# Nanobody swaps against a cupin domain from Erwinia tracheiphila

The target was a cupin domain-containing protein from Erwinia tracheiphila.

Target sequence: MKIPMSEINLSLDGIKMLVPMLGLEKLGTNIGVSKFSVDKNTCTPVDVHDDHEIWFIHEGEGLLTLDGEDKIARMGDFLYFKPNSKHTILNTSSSQLCIISIWWINA

Starting nanobody, numbered sequentially along its chain: QVQLVESGGGLVQVGGSLRLSCVVSGSNAHLFSRGWYRQAPGKRREMVADISSGGVAFYAGSVKGRFTISRDNAKKTSYLQMNNVKPEDTGVYYCRLRGAFTYWGQGTQVTVSS

Structure prediction before any mutation:
């Protein structure tokens, strides 16, 4: 079945975020999923959290800053952010950067 | 312009109860997971409880059976009911909103006295 998605307006210029309207947490874990796009020349908020997180670069590319170190992230990459890592990505291309994010908390 | 505002902190005696509230401003913020974290002096901020948009709750082992997280989506509010509090529960309690990115409240102090 298709998972219904809702656009979330959090006043983030140049970033569009989609989240599931139905709870995927029925898997018995606290798993979150989102899909977001980043306009050209736009940087995501610097984010730090105790969640484990995976980004899949679905489309485009950008400059990832992870714990102060810059790396190129390209379409098809899987990126893992361990708990409390500091991460942000800048869309350095002329097209949209589209990312699928999955995160979870171990208690 | 997402804003999270905690309330309900204060002084509570060992074995007592306290209820924390967190109100979120912003469109559709109720579709995100809501959490409560705490930070004791000199320690890292740690998860206390989390509740999904669908109402499934998850707890740190240290508070399981004593604390209850809930949410009222119509009021854009999450709650942390703290029962049978212990000295180790002392700290600043932060509410959290989690989508693709993380948003935090300003914190509310809880002090457990003997």
């Amino acid at each position: 079945m298709k998972i219904p998605m809702s656009e979330i307006n959090l006043s983030l210029d140049g970033i569009k975020m989609l989240v599931p309207m139905l709870g995927l947490e029925k898997l018995g874990t606290n798993i979150g999923v989102s899909k977001f796009s980043v306009d050209k020349n736009t940087c995501t908020p610097v984010d730090v959290h105790d969640d484990h997180e995976i980004w899949f670069i679905h489309e485009g590319e950008g400059l990832l800053t992870l714990d102060g170190e810059d790396k190129i992230a390209r379409m098809g990459d899987f990126l893992y952010f361990k708990p409390n890592s500091k991460h942000t990505i800048l869309n350095t291309s002329s097209s949209q950067l589209c990312i699928i994010s999955i995160w979870w908390i171990n208690a | 312009q997402v804003q999270l505002v905690e309330s309900g902190g204060g002084l509570v005696q060992v074995g007592g109860s306290l209820r924390l509230s967190c109100v979120v401003s912003g469109s559709n913020a109720h579709l995100f997971s809501r959490g409560w974290y705490r930070q004791a002096p000199g320690k890292r901020r740690e998860m206390v409880a989390d509740i999904s948009s669908g109402g499934v709750a998850f707890y740190a082992g240290s508070v399981k059976g004593r604390f209850t997280i809930s949410r009222d989506n119509a009021k854009k509010t999450s709650y942390l009911q703290m029962n049978n509090v212990k000295p180790e529960d002392t700290g600043v309690y932060y509410c959290r909103l989690r989508g693709a990115f993380t948003y935090w409240g300003q914190g509310t102090q809880v002090t457990v006295s003997s």

All structures and effects here came from a prediction model, and none was measured.

## CDR2 and its neighbours

The first variant, F58Y+Y59F, left predicted affinity about where it was. Position 58 in CDR2 traded contact with the target's A107 for N30, while the adjacent position 59 went from grazing A107 to having no steady partner. Moving a hydroxyl between these rings seemed to matter little, and the starting sequence remained the working design.

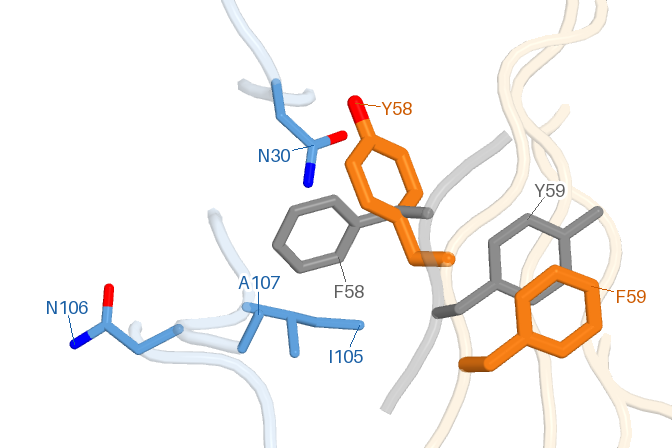
F58Y+Y59F near target N30, I105 and A107, with old side chains in gray, new ones in orange and target residues in blue. The close-ups each come from a single predicted structure, whose polar contacts are dashed; the discussion ignores those that don't recur across predictions.

D50H, also in CDR2, outperformed the start in silico and became the working design. The aspartate had hydrogen-bonded to target N30. Histidine instead lay against target W103 and I105, and the binder's S33 also reached W103. A ring probably suited these nonpolar side chains better than a carboxylate did, and removing negative charge may have helped near the target's acidic D50, D51 and E53.

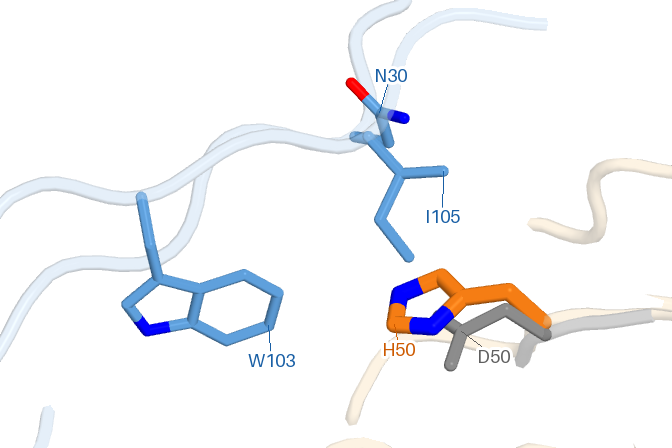
D50H with target N30, W103 and I105.

With F32L+F58M, predicted affinity rose sharply, and both swaps were carried forward. In CDR1, leucine kept the phenylalanine's contacts with target I8 and V19 but let go of L10. Methionine at 58 touched target A107 where the ring had most recently touched N30, and the binder's R98 gained a hydrogen bond to target H49. Less bulky side chains may have let the loops settle better, though neither swap was tested alone.

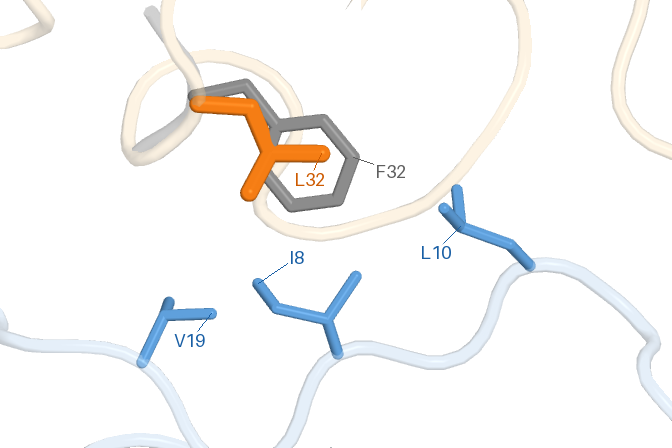
F32L with target I8, L10 and V19.

## Side chains across the three loops

L31F+H50F+F101W badly underperformed the working design in silico. The new ring at 31 lost target V19 and picked up S6, while F50 touched the same W103 and I105 as histidine had. In CDR3, F101 had occupied a largely hydrophobic pocket formed by target L12, I15, M17, F36, T44 and P45, and tryptophan exchanged T44 for D47. Crowding was a plausible cause, but the loss could not be assigned to one swap.

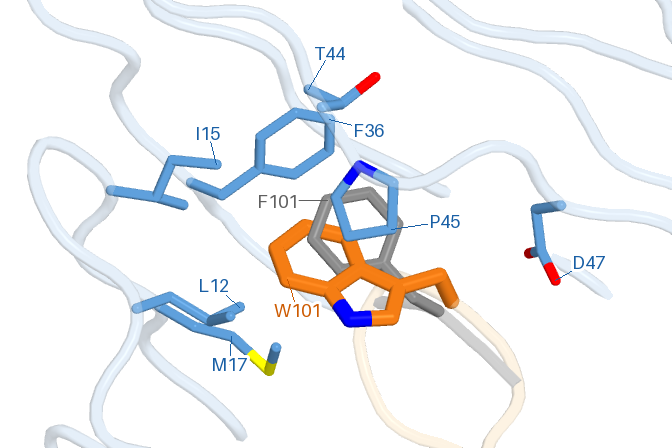
F101W among target L12, I15, M17, F36, T44, P45 and D47.

The model rated G54D+G55D+M58Y less likely to bind. Binder D54 hydrogen-bonded to the backbone of target G23 and touched K26, where glycine had only brushed G23. Position 55 still had no partner. Tyrosine at 58 moved from target A107 to E25 and N30, and the binder's S52 lost its hydrogen bond to E25. Added negative charge near that glutamate, or the loss of flexible glycines, may have outweighed the new contacts.

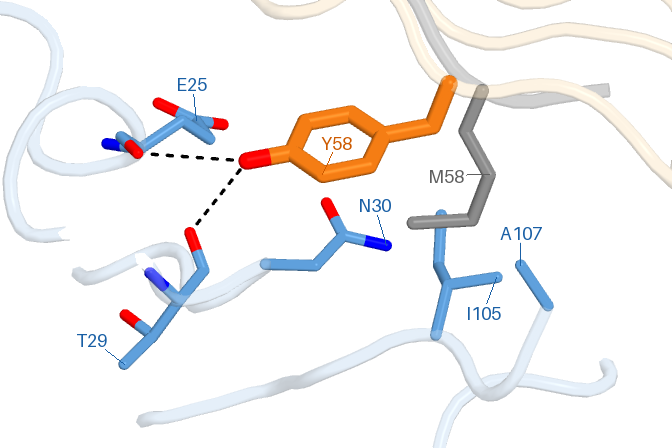
M58Y with target E25, N30, I105 and A107.

Predicted affinity also fell with A100N in CDR3. Asparagine kept alanine's contacts with target M17 and F36 and added a hydrogen bond to S34. That bond probably did not repay the cost of taking a polar amide out of water and placing it against hydrophobic side chains.

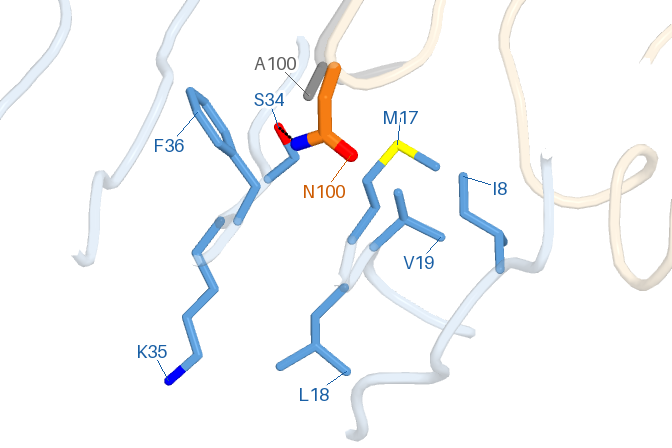
A100N with target M17, S34 and F36.

L31I performed about the same in silico and was not kept. Leucine had spanned target I8, V19 and M21, whereas isoleucine reached only I8. New hydrogen bonds from the binder's S27 and N28 to the backbone of target N9 may have made up the difference.

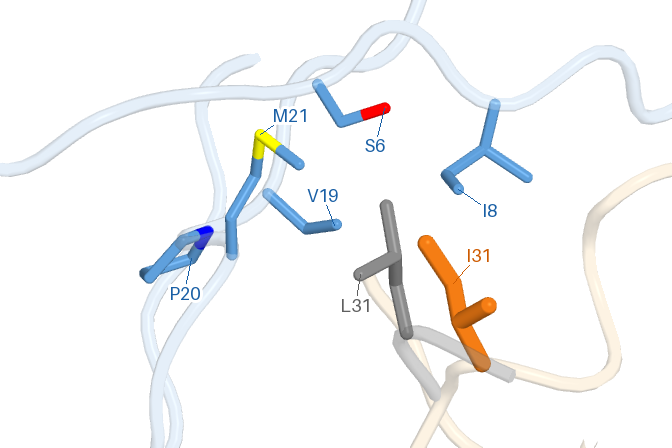
L31I with target I8, V19 and M21.

By the model, M58I was no more or less likely to bind, so methionine stayed. Isoleucine rested against target N30 and I105 instead of A107, suggesting that this spot could accommodate either aliphatic shape.

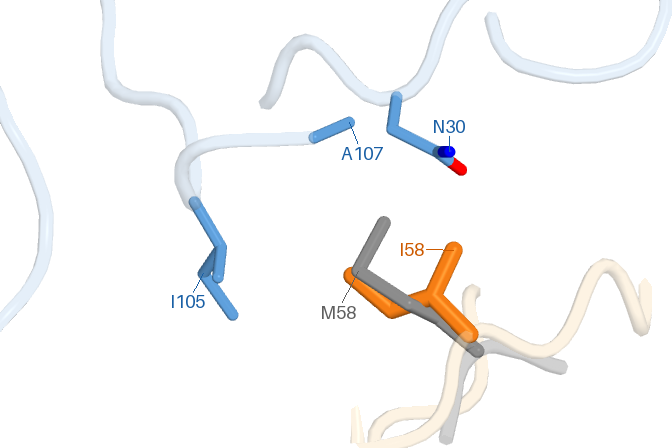
M58I with target N30, I105 and A107.

N28Q in CDR1 left predicted affinity essentially unchanged and was not adopted. Glutamine repeated asparagine's contact with target I8 and its hydrogen bonds to S6 and the E7 backbone, so the longer amide apparently did the same job. Elsewhere, binder M58 gained target N30, and binder R98 lost its bond to H49.

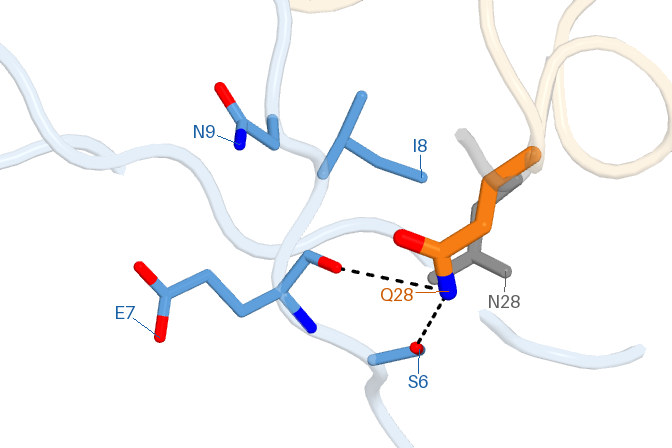
N28Q with target S6, E7 and I8.

For L32R+V56K+Y103D, predicted affinity dropped steeply, and the nanobody adopted a different pose. Position 32 left target I8 and V19 for a salt bridge with D51 and contact with I105. The charged residues at 56 and 103 found no steady partners, where valine had touched target E25 and tyrosine L10. Putting charges in place of these nonpolar contacts probably undermined the original fit.

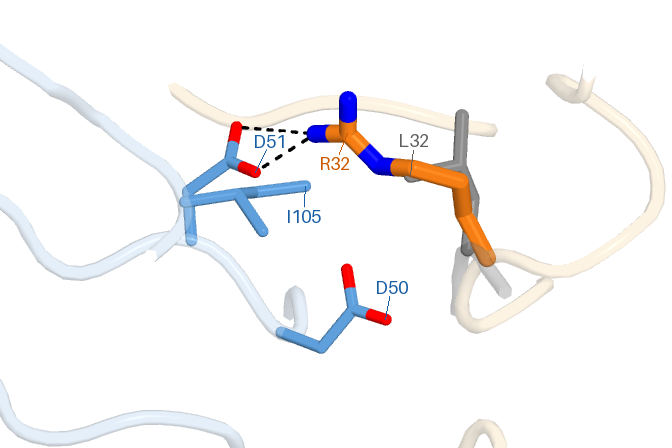
L32R with target D50, D51 and I105, showing the old binder laid onto the new pose.

F101W+Y103P, both in CDR3, was much less likely to bind according to the model. Tryptophan kept the phenylalanine's pocket contacts and added target L10 and D47, but proline lost the tyrosine's hold on L10. The pose shifted, separating binder V2 from target L10 and binder L31 from I8, and breaking the salt bridge between binder R96 and target D51. Either the larger ring or proline's constrained backbone could have displaced the loop.

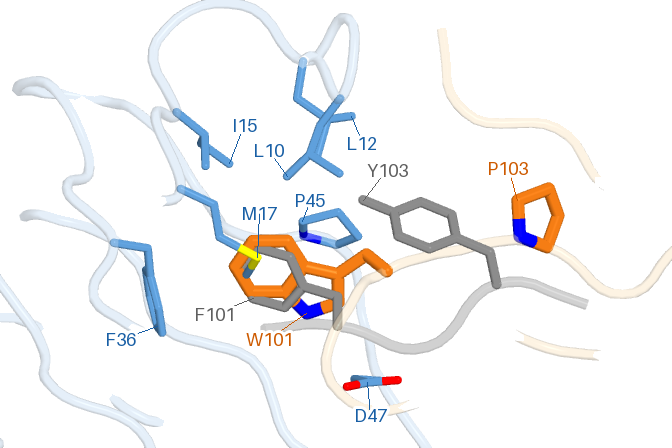
F101W+Y103P with target L10, L12, M17, F36, P45 and D47.

## CDR1 and CDR2 around the target's I8 and E25

N28Q+A29V+V56M outperformed the working design in silico and replaced it. Glutamine at 28 retained target S6 and I8 but dropped the backbone bond to E7. Valine at 29 just grazed target L10, where alanine had no steady contact, and methionine at 56 added N30 to the existing contact with E25. Since N28Q alone had been neutral, the gain plausibly involved the added nonpolar surface at 29 or 56.

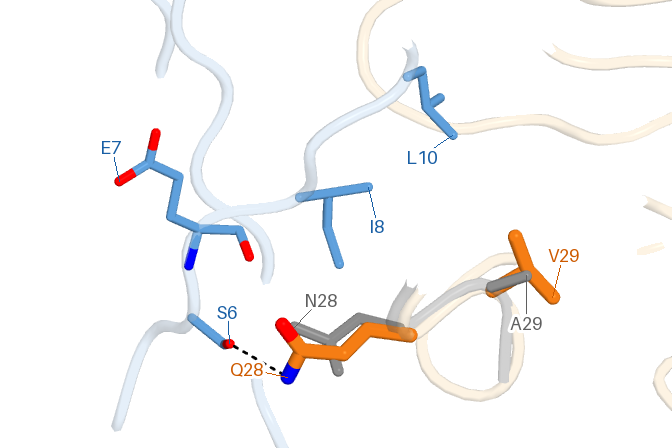
N28Q+A29V with target S6, E7, I8 and L10.

L31N+L32V lowered predicted affinity substantially. Asparagine at 31 gave up target I8, V19 and M21 for a hydrogen bond to S6, while position 32 switched from V19 to I8. The binder's Q28 lost both S6 and I8. With neither swapped residue covering V19, the loop had probably surrendered too much of this hydrophobic patch.

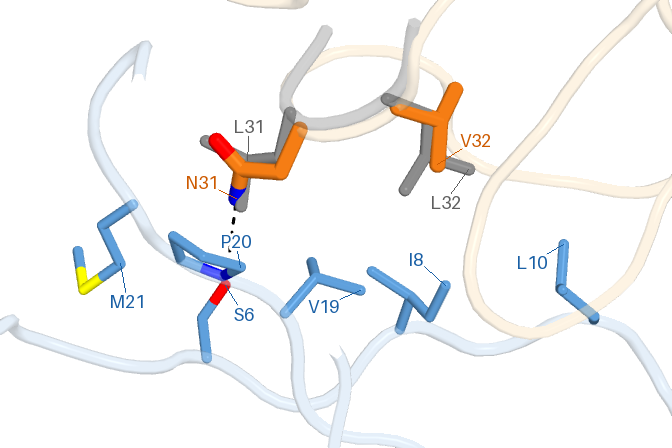
L31N+L32V with target S6, I8, V19 and M21.

L32F+S52T underperformed in silico. Threonine preserved serine's hydrogen bond to target E25, and phenylalanine touched I8 and L10 as well as leucine's V19. However, binder L31 lost target I8, S33 lost W103, and the framework's R44 lost N84. The ring may have gained its contacts at its neighbours' expense, although threonine's part was not isolated.

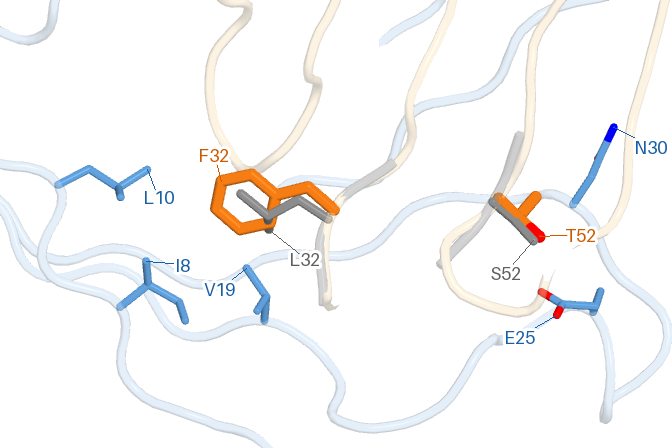
L32F+S52T with target I8, L10, V19 and E25.

## CDR3, the acidic patch and the flanking loops

The model judged M56Q+R98F+Y103L far less likely to bind. R98 in CDR3 had formed salt bridges with target D51 and E53, hydrogen-bonded to H49 and leaned on W103. Phenylalanine kept W103 and added I105 but could make none of those polar interactions. Glutamine at 56 lost target N30, while leucine at 103 still reached L10. The missing positive charge was the likeliest problem.

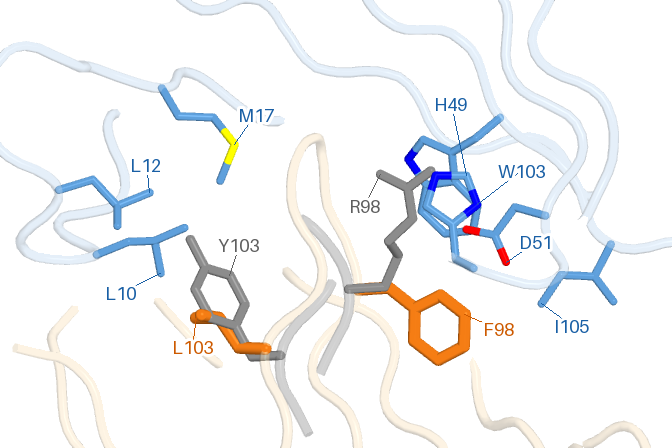
R98F+Y103L with target L10, H49, D51, W103 and I105.

R98I alone sent predicted affinity down sharply, isolating the importance of the arginine. Isoleucine retained only target W103, losing H49, D51 and E53. The binder's R96 gained a salt bridge to target D50, which evidently did not compensate. This site appeared to need a long side chain able to both lie along the tryptophan and reach the carboxylates.

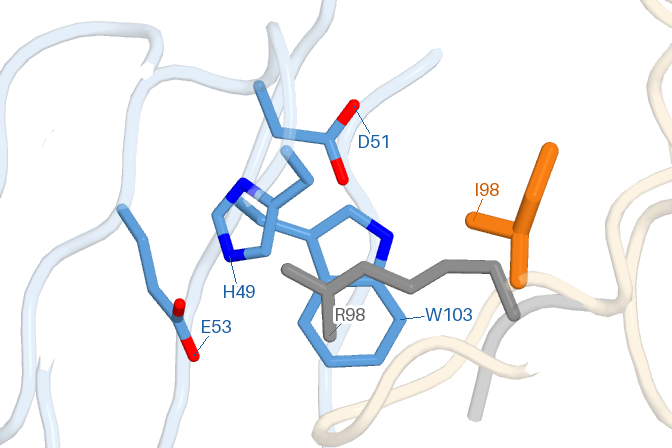
R98I with target H49, D51, E53 and W103.

R96S+G99Y underperformed by a wide margin in silico. Serine removed the salt bridge from 96 to target D51. Glycine at 99 had only skimmed target S34 and W103, whereas tyrosine contacted I8 and M17 and made a backbone hydrogen bond to W103. Meanwhile binder L31 lost target I8, R98 lost its bond to H49, and Y103 lost L10. Both the missing charge and the added bulk could have contributed.

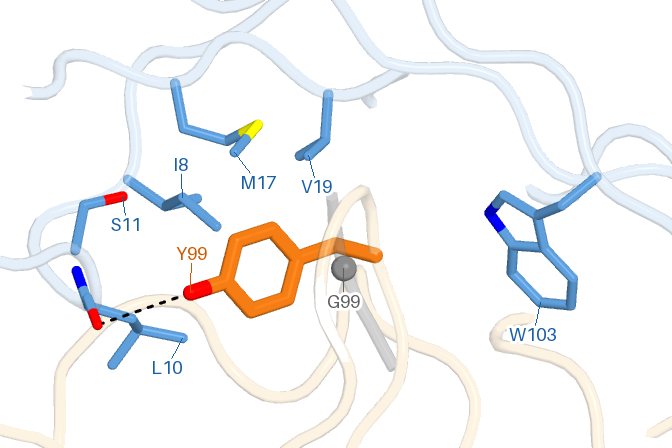
G99Y with target I8, L10, M17 and W103.

Q28N+L32F+M56V, which restored the starting residues at those positions, was much less likely to bind by the model. Asparagine lost the hydrogen bond to target S6, and valine lost N30. Phenylalanine again added target I8 and L10 while the neighbouring L31 lost I8, and binder H50 also came away from target W103. This supported leucine as the better fit at 32, without separating its effect from the other swaps.

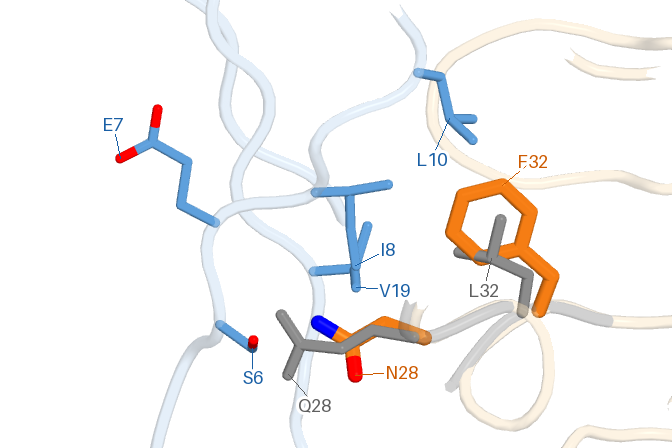
L32F+Q28N with target S6, I8, L10 and V19.

With S53K+R98H, predicted affinity fell a long way. Lysine in CDR2 firmed up serine's faint contacts with target L22 and G23 and hydrogen-bonded to the P20 backbone. Histidine at 98 kept only target W103, and the binder's T102 lost its backbone bond to D47. Shorter and mostly uncharged, histidine probably shared the shortcoming of phenylalanine and isoleucine here: it could not pair with target D51 and E53 as arginine had.

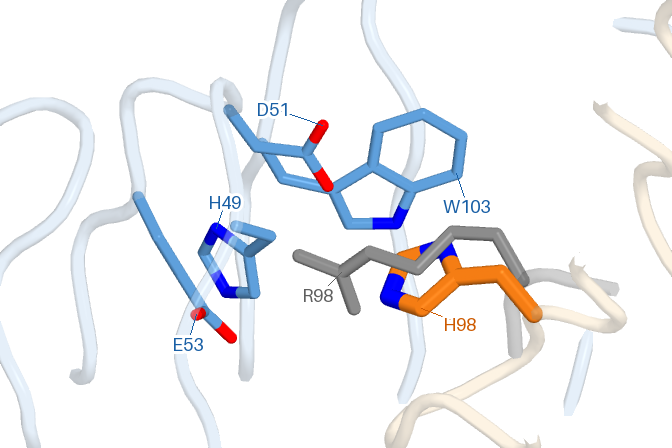
R98H with target H49, D51, E53 and W103.

## What this target wants from a binder

The best design overall carried N28Q+A29V+F32L+D50H+V56M+F58M. It far outperformed the start in silico, and its interface was predicted with confidence.

Its sequence: QVQLVESGGGLVQVGGSLRLSCVVSGSQVHLLSRGWYRQAPGKRREMVAHISSGGMAMYAGSVKGRFTISRDNAKKTSYLQMNNVKPEDTGVYYCRLRGAFTYWGQGTQVTVSS

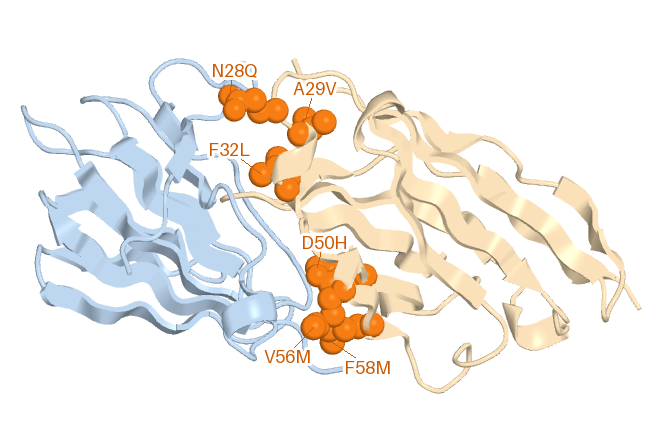
The whole final complex, with the target in pale blue, the binder in pale orange and side chains that differ from the start as orange spheres.

The predictions favor positive charge facing the target's acidic patch. The clearest case is binder R98, which bridges D51 and E53, with R96 also engaging D51. Beside them, histidine is preferred to aspartate at binder position 50, against target W103 and I105. Binder Y37 and T102 hydrogen-bond to target D50 and D47 respectively, but were never varied.

On the hydrophobic surfaces, the model favors moderately sized nonpolar side chains: leucines at 31 and 32 over target I8, V19 and M21, alanine at 100 against M17 and F36, and phenylalanine at 101 in the adjoining pocket, with Y103 covering target L10. Methionines at 56 and 58 suit the stretch from target E25 and N30 to A107. Isoleucine is tolerated at 31 and 58, as is either amide at 28.

The predictions argue against losing R98 or putting a polar amide at 100. Less certainly, because these swaps came in combinations, they disfavor large rings at 32 and 99, tryptophan at 101, acidic residues at 54 and 55, and polar or charged replacements for the CDR1 leucines. A new contact is not expected to help when it displaces those already holding the interface together.